Engineer: The target is an ABM domain-containing protein from Alphaproteobacteria: MSYAVWAEVPIKSEHFEAACEAVADIVVETRGEAGCHRFEPYRAADGSPTVLIHERWNDRAAFDFHHAQDYTRAVYRKYEDWLSGPVRIRELSDLSER

The starting antibody Fv is: VH: QVQLVQSGAEVKKPGASVKVSCKASGYSFLYSAIHWVRQAPGQGLEWMGYILPVLDEIKYNEKFKGKATMTSDTSASTAYMELSSLRSDDTAVYYCARFTMILLEMKMYWGQGTTVTVSS VL: DIVMTQSPSTLSASVGDRVTITCKASQSVDGFLAWYQQKPGKAPKLLISDANNLQSGVPSRFSGSGSGTEFTLTISSLQPDDFATYFCQQDLDRQWTFGQGTKLEIK

The two are predicted to dock like this:
């Protein structure tokens, strides 16, 4: 019943470190949300300026609740001029048994 | 899809109370902050407060503390707002509204409004 | 409490006009500012969220700008369907305050 996603956030190279800091600054609050099972941001090992996030939520509504929080909305507002392309959210299905 | 359906119009005498319901469907009730907004005839919109079931959180606009009581029933996906000690200036349309994000877009859903008329 | 003040209170305009409505906050609301359209007997309709994000299905002639304490809603070429009352709303910390409204009337 959980809702899993892989988020890809492409960032202009000159803003990439600030973008990583902005998402890192919300990790503790995000993981404290009642519906958050996983919130794991990454950067690519090859150095691509893309913030990558593996997420798992109680359900789609928990995911949407996270995006409605002021701290999440503030990150997206900072990103407005920093994005090099659209944010991509890929929904995931488990390949293994739960 | 996402819907907020409110209870029907009410006519009350001064001193009575009224309880307006707001039934949510098509989305999770638990994660929804349900806001209440009133609009007196010919007037603007006034925020009354919200209830957020997932956090057991209720916030009132100070103006309406003691006048309004907000509750919810998660099993029925319904929010309630009770107005006590009604006066003629409580005559208004009362809306429930919920805010959420869907596909990274802010969505705002409004109930159809419940007209409460207080007349002697 | 954050007070939202709209100007003008009433605006008369003709089809095809460019109109601008201003909303001032008594203190910074960052970008947590929404614009609504309301027609008589109807619930408000969200047009713009987070100061400048046009909602799906809202015509591109609507735009919003601003941050902090001063915000504008612009309709670039007024259409007959646009005659309505407009409200700004701040939603910082899930606490809402509405402007008093701007009635846009046909001239």
């Amino acid at each position: 019943m959980s809702y899993a996603v892989w988020a890809e956030v492409p960032i202009k190279s000159e803003h990439f470190e600030a973008a990583c800091e902005a998402v890192a600054d919300i990790v503790v609050e995000t993981r404290g949300e009642a519906g958050c099972h996983r919130f794991e941001p990454y950067r690519a090992a090859d150095g691509s300026p893309t913030v990558l996030i593996h997420e798992r939520w109680n359900d789609r509504a928990a995911f949407d609740f996270h995006h409605a929080q002021d701290y999440t909305r503030a990150v997206y507002r900072k990103y407005e001029d920093w994005l090099s392309g659209p944010v991509r959210i890929r929904e995931l299905s488990d390949l293994s048994e739960r | 899809q996402v819907q907020l359906v409110q209870s029907g119009a009410e006519v009350k005498k001064p001193g009575a109370s009224v309880k307006v319901s707001c039934k949510a469907s098509g989305y999770s009730f638990l994660y929804s902050a349900i806001h209440w907004v009133r609009q007196a005839p010919g007037q603007g919109l006034e925020w009354m407060g919200y209830i957020l079931p997932v956090l057991d959180e209720i916030k009132y606009n100070e103006k309406f503390k003691g006048k309004a009581t907000m509750t919810s029933d998660t099993s029925a996906s319904t929010a309630y707002m009770e107005l006590s000690s009604l006066r003629s200036d409580d005559t208004a349309v009362y809306y429930c509204a919920r805010f959420t994000m869907i596909l990274l877009e802010m969505k705002m859903y409004w109930g159809q409004g419940t007209t409460v008329t207080v007349s002697s | 409490d954050i007070v939202m003040t709209q100007s003008p209170s009433t605006l008369s305009a003709s089809v095809g006009d460019r109109v601008t409505i201003t909303c001032k906050a008594s203190q910074s609301v960052d970008g947590f500012l929404a614009w609504y359209q309301q027609k008589p007997g109807k619930a408000p309709k969200l047009l713009i969220s987070d100061a400048n994000n046009l909602q799906s299905g809202v015509p591109s002639r609507f735009s919003g700008s601003g941050s902090g304490t001063e915000f504008t809603l612009t309709i670039s070429s007024l259409q007959p369907d646009d005659f309505a009352t407009y409200f700004c709303q701040q939603d910082l910390d899930r606490q809402w305050t509405f402007g008093q409204g701007t009635k846009l009337e046909i001239k």

Where do they meet?

Analyst: Mostly along the target's helices. Numbering each chain sequentially, the heavy chain covers the patch around target Phe65 and Ala68, while the light chain faces target Asp70 and Arg73. All structures and binding effects here are computed, not measured.

Engineer: Do heavy-chain T100R and M101L push affinity up or down?

Analyst: Far down, by prediction. In CDR-H3, Thr100 grazes target Asp64, and Met101 rests against target His67 and Ala68. The variant has no reliable pose, and neither replacement can be blamed alone.

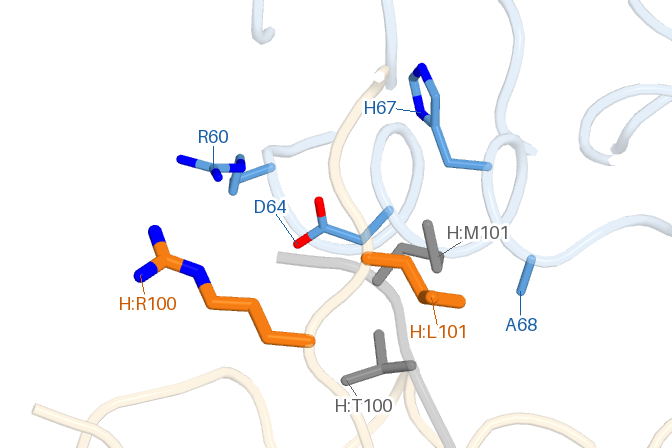
Heavy-chain T100R and M101L, with old side chains gray, new ones orange, and target Arg60, Asp64, His67 and Ala68 blue. These views use one predicted model apiece and draw its polar contacts as dashes; the text goes by what most predictions agree on, which may be fewer bonds.

Engineer: Are heavy-chain M101D and light-chain N52H bad news for binding?

Analyst: Yes, very bad news in the prediction. Asn52, in CDR-L2, only brushes target Glu80. No dependable pose emerges, but putting a charge where methionine packs could be costly.

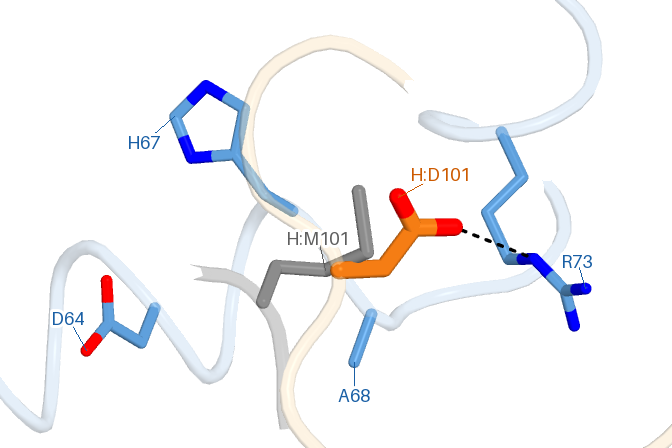
Heavy-chain M101D with target Asp64, His67, Ala68 and Arg73.

Engineer: What happens with heavy-chain M101T and light-chain N52Y?

Analyst: Predicted binding deteriorates, and the new contacts are uncertain. Threonine, like leucine and aspartate, may lack methionine's reach toward target His67 and Ala68, though each comes with a second replacement.

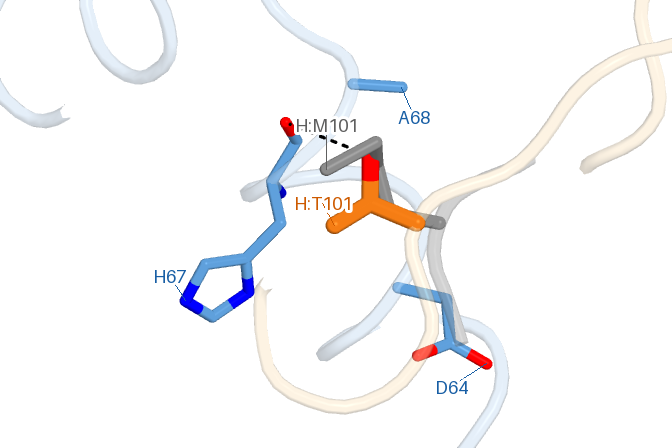
Heavy-chain M101T with target Asp64, His67 and Ala68.

Engineer: Should I prioritize light-chain F32W with D50E?

Analyst: No, expected binding falls sharply. Phe32 in CDR-L1 lies against target Asp70 and Arg73, and Asp50 in CDR-L2 forms a salt bridge with that arginine. Larger side chains might crowd it, but there is no trustworthy pose to check.

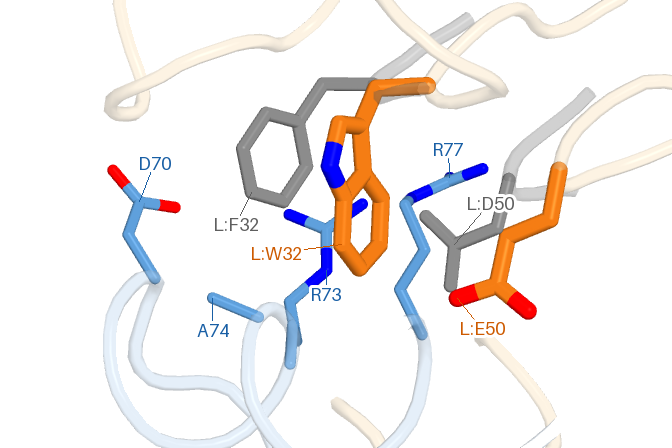
Light-chain F32W and D50E with target Asp70, Arg73 and Arg77.

Engineer: Which way does light-chain D93N push affinity?

Analyst: Up, by prediction. Asp93 in CDR-L3 makes a backbone hydrogen bond with target Asp70, placing two negative charges close together. Neutral asparagine keeps the bond and presumably relieves the repulsion. Heavy-chain Tyr31 loses contact with target Gly35, but this variant becomes the incumbent, the design to build on.

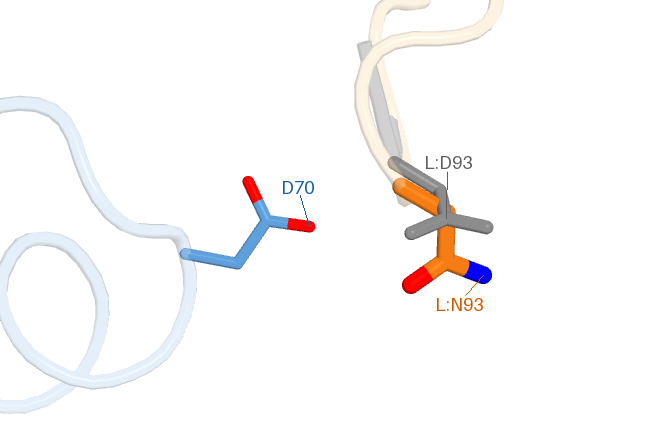
Light-chain D93N with target Asp70.

Engineer: Are heavy-chain Y31G and light-chain L92I bad news?

Analyst: Yes, modelled binding is far weaker, with no settled pose. Tyr31 in CDR-H1 hydrogen-bonds to target Asn58 and covers target Ala61, Ala62 and Phe65, while glycine has no side chain to offer. Light-chain Leu92 only skims target Asp70, though its replacement may contribute.

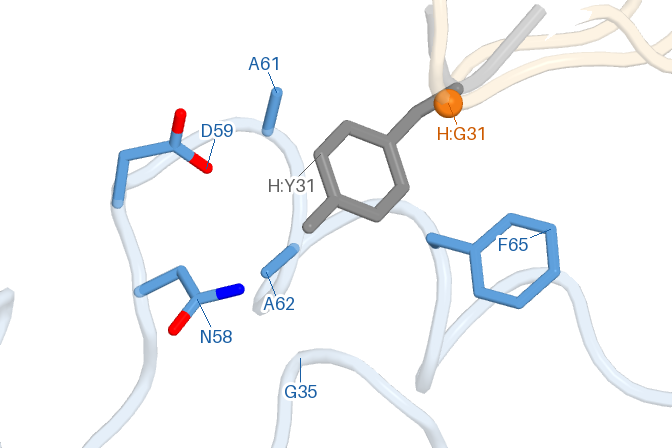
Heavy-chain Y31G laid onto the earlier design's pose, with target Asn58, Ala61, Ala62 and Phe65.

Engineer: What happens when the binder carries heavy-chain Y31L and light-chain G31W?

Analyst: Predicted binding deteriorates greatly. Leucine lacks tyrosine's ring and hydroxyl, and tryptophan adds bulk where the CDR-L1 glycine just reaches target Arg77. Either could matter, since the pose is unresolved.

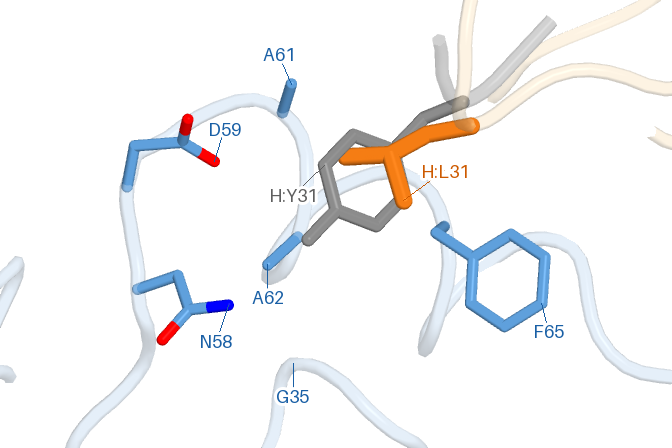
Heavy-chain Y31L with target Asn58, Ala61, Ala62 and Phe65.

Engineer: Should I prioritize heavy-chain Y27N with V54A?

Analyst: No, computed binding falls steeply. Tyr27 in CDR-H1 contacts target Ala61 and hydrogen-bonds to target Asp64, while Val54 in CDR-H2 leans on target Phe65. Smaller side chains plausibly sacrifice packing, although the new geometry is uncertain.

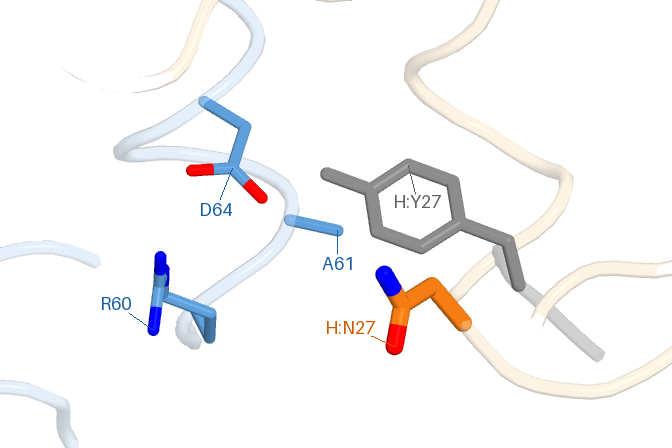
Heavy-chain Y27N with target Arg60, Ala61 and Asp64.

Engineer: Do light-chain D30W and N53I move affinity up or down?

Analyst: Far down, in the prediction. Asp30 in CDR-L1 forms a salt bridge with target Arg77, and Asn53 in CDR-L2 hardly meets target Glu80. Tryptophan cannot keep that charge pair, a possible cause that remains an inference without a credible pose.

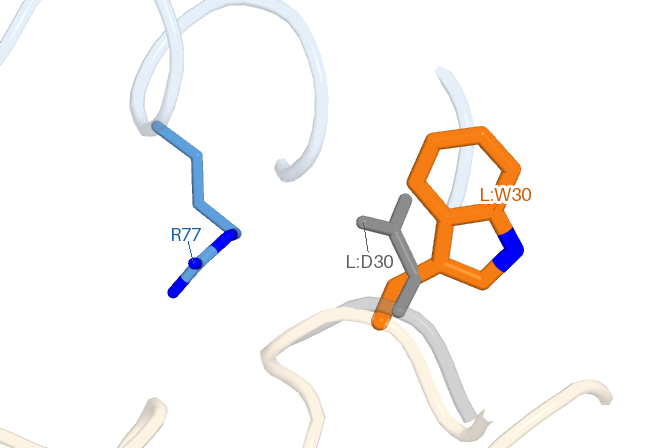
Light-chain D30W with target Arg77.

Engineer: Are heavy-chain L104F and M106W bad news?

Analyst: No, they are very good news for predicted binding. In the incumbent's CDR-H3, Leu104 touches target His67 and Val87, whereas phenylalanine reaches target Phe63, His67 and Ile89. Met106 only grazes target Arg73, whereas tryptophan lies against both it and target Ala68. Heavy-chain Phe99 gives up those two contacts, and heavy-chain Leu103 gains a backbone hydrogen bond to target Asp64.

The broad rings probably fill this surface better, though the credit belongs to the pair. Both join light-chain D93N in the new incumbent.

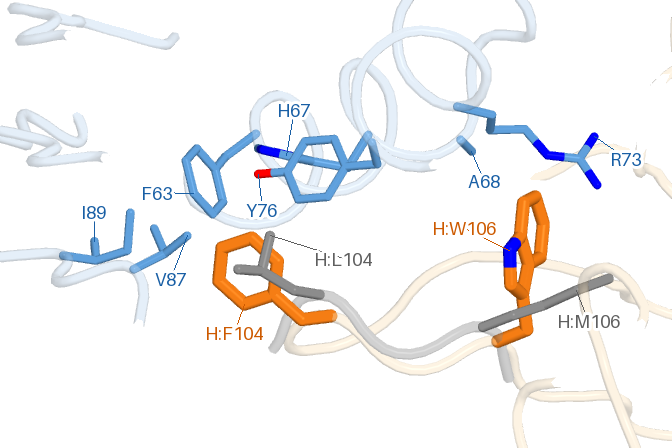
Heavy-chain L104F and M106W with target Phe63, His67, Ala68, Arg73, Val87 and Ile89.

Engineer: What happens to binding with light-chain F32E?

Analyst: It is predicted to deteriorate. The phenylalanine packs against target Asp70, Arg73 and Arg77. Glutamate still packs against the first two and forms salt bridges with both arginines, but brings its charge near target Asp70. That repulsion and the lost ring may outweigh the bridges.

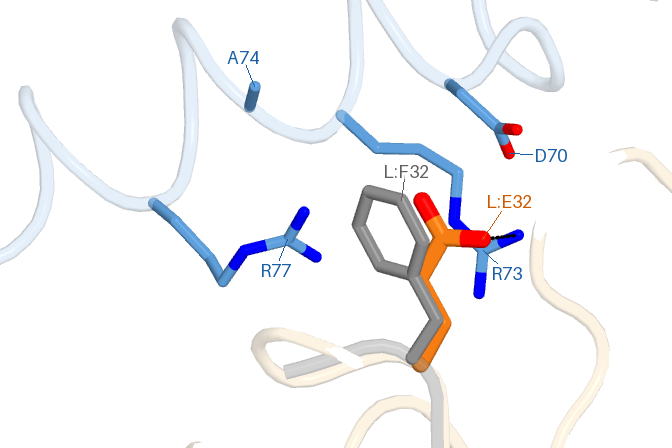
Light-chain F32E with target Asp70, Arg73 and Arg77.

Engineer: Should I prioritize heavy-chain Y31G with F104W?

Analyst: No, expected binding falls a long way, leaving no convincing pose. Glycine again removes the side chain that meets target Asn58 and Phe65. Whether tryptophan fits phenylalanine's place against target Phe63, His67 and Ile89 stays unknown.

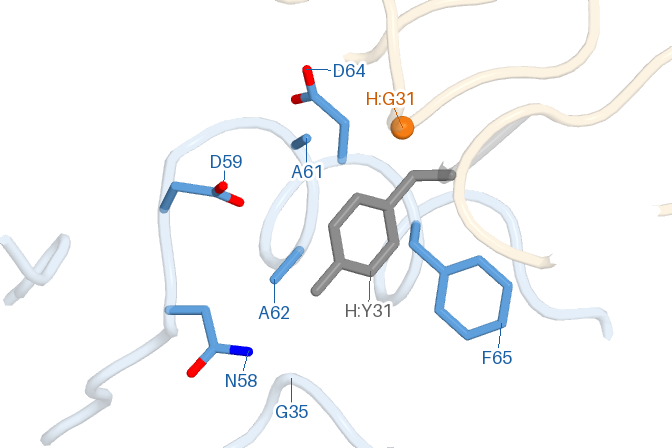
Heavy-chain Y31G with target Asn58, Ala61, Ala62 and Phe65.

Engineer: Does light-chain R94K push affinity up or down?

Analyst: Down, as modelled. Arg94 in CDR-L3 hydrogen-bonds to target Gln69, which lysine scarcely reaches. The charge is unchanged, so arginine's length and hydrogen-bonding geometry seem to matter. Heavy-chain Tyr31 regains contact with target Gly35, apparently without compensating.

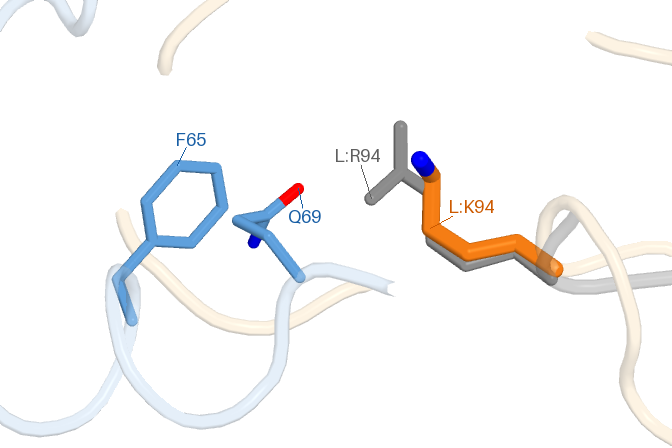
Light-chain R94K with target Phe65 and Gln69.

Engineer: Is heavy-chain W106V bad news?

Analyst: Yes, very bad for predicted binding. Valine loses tryptophan's contact with target Ala68 and only brushes target Arg73. Heavy-chain Leu103 lets go of target Arg60 and Asp64, and heavy-chain Phe104 trades target Phe63 for Val87, although heavy-chain Phe99 returns to target Ala68. This single replacement suggests that tryptophan both packs and positions the loop.

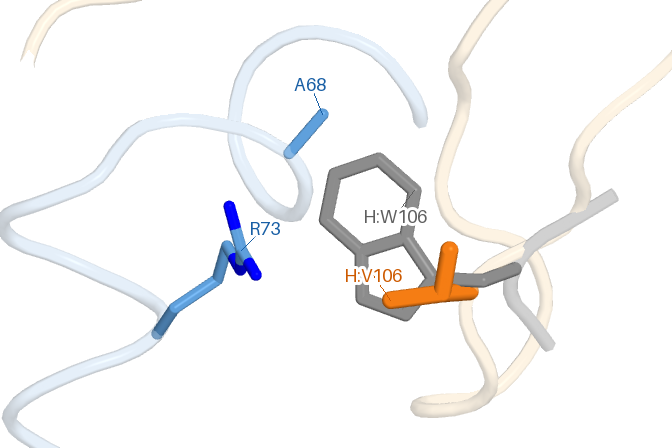
Heavy-chain W106V with target Ala68 and Arg73.

Engineer: What happens with heavy-chain W106E and light-chain F32D?

Analyst: Computed binding deteriorates severely, and the variant cannot be placed reliably. Both original rings lie against target Arg73, and acids seem poor substitutes for that packing, even beside a positive charge.

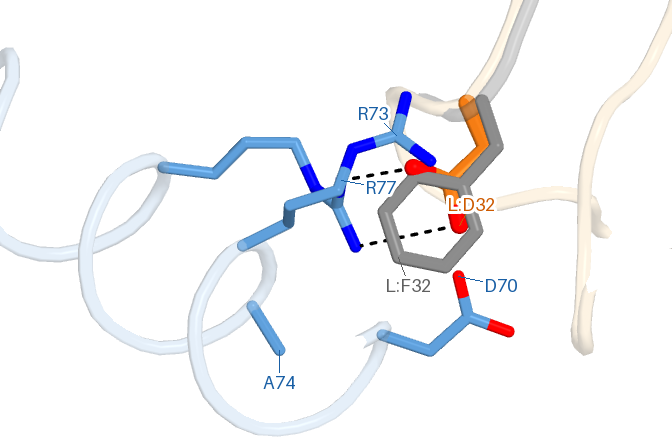
Light-chain F32D with target Asp70, Arg73 and Arg77.

Engineer: Should I prioritize heavy-chain Y31L with M101R?

Analyst: No, predicted binding falls heavily. Leucine cannot make tyrosine's hydrogen bond to target Asn58, and arginine brings charge where methionine meets target His67 and Ala68. The pose is doubtful, and the two effects cannot be separated.

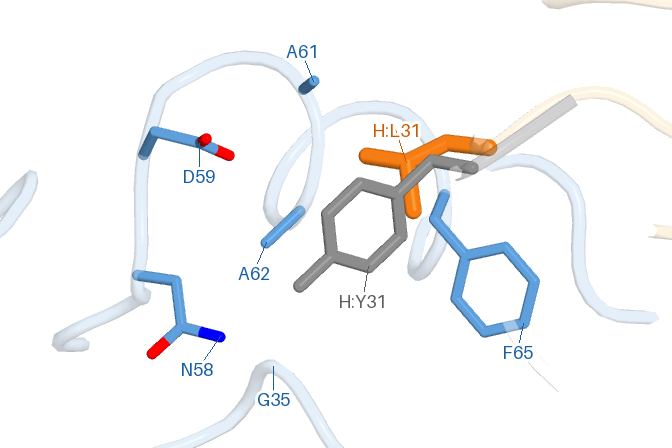
Heavy-chain Y31L with target Asn58, Ala61, Ala62 and Phe65.

Engineer: Which variant ranks highest overall?

Analyst: The one carrying light-chain D93N with heavy-chain L104F and M106W. It is predicted to bind far better than the start, with moderate confidence in its interface: VH: QVQLVQSGAEVKKPGASVKVSCKASGYSFLYSAIHWVRQAPGQGLEWMGYILPVLDEIKYNEKFKGKATMTSDTSASTAYMELSSLRSDDTAVYYCARFTMILFEWKMYWGQGTTVTVSS VL: DIVMTQSPSTLSASVGDRVTITCKASQSVDGFLAWYQQKPGKAPKLLISDANNLQSGVPSRFSGSGSGTEFTLTISSLQPDDFATYFCQQDLNRQWTFGQGTKLEIK

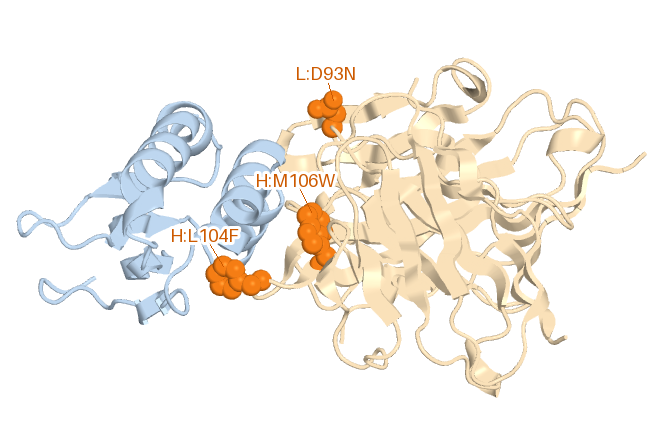
The final complex, with the target pale blue, the binder pale orange and side chains that differ from the start as orange spheres.

Engineer: What does this target want from a binder?

Analyst: The predictions favor broad aromatic packing from heavy-chain Phe104 and Trp106, with the clearest evidence for Trp106 against target Ala68 and Arg73. They also favor keeping heavy-chain Tyr27 and Tyr31 for packing and hydrogen bonds, flexible heavy-chain Met101, and nonpolar CDR-H2 residues around target Phe65, though that rests on contacts and paired replacements.

On the light chain, they favor neutral Asn93 beside target Asp70, a ring at Phe32, and Arg94 reaching target Gln69. The modelled salt bridges run from light-chain Asp30 to target Arg77, and from light-chain Asp50 and Asp91 to target Arg73. The predictions argue against adding acids near target Asp70, shrinking the contacting aromatics, or trading their packing for charge.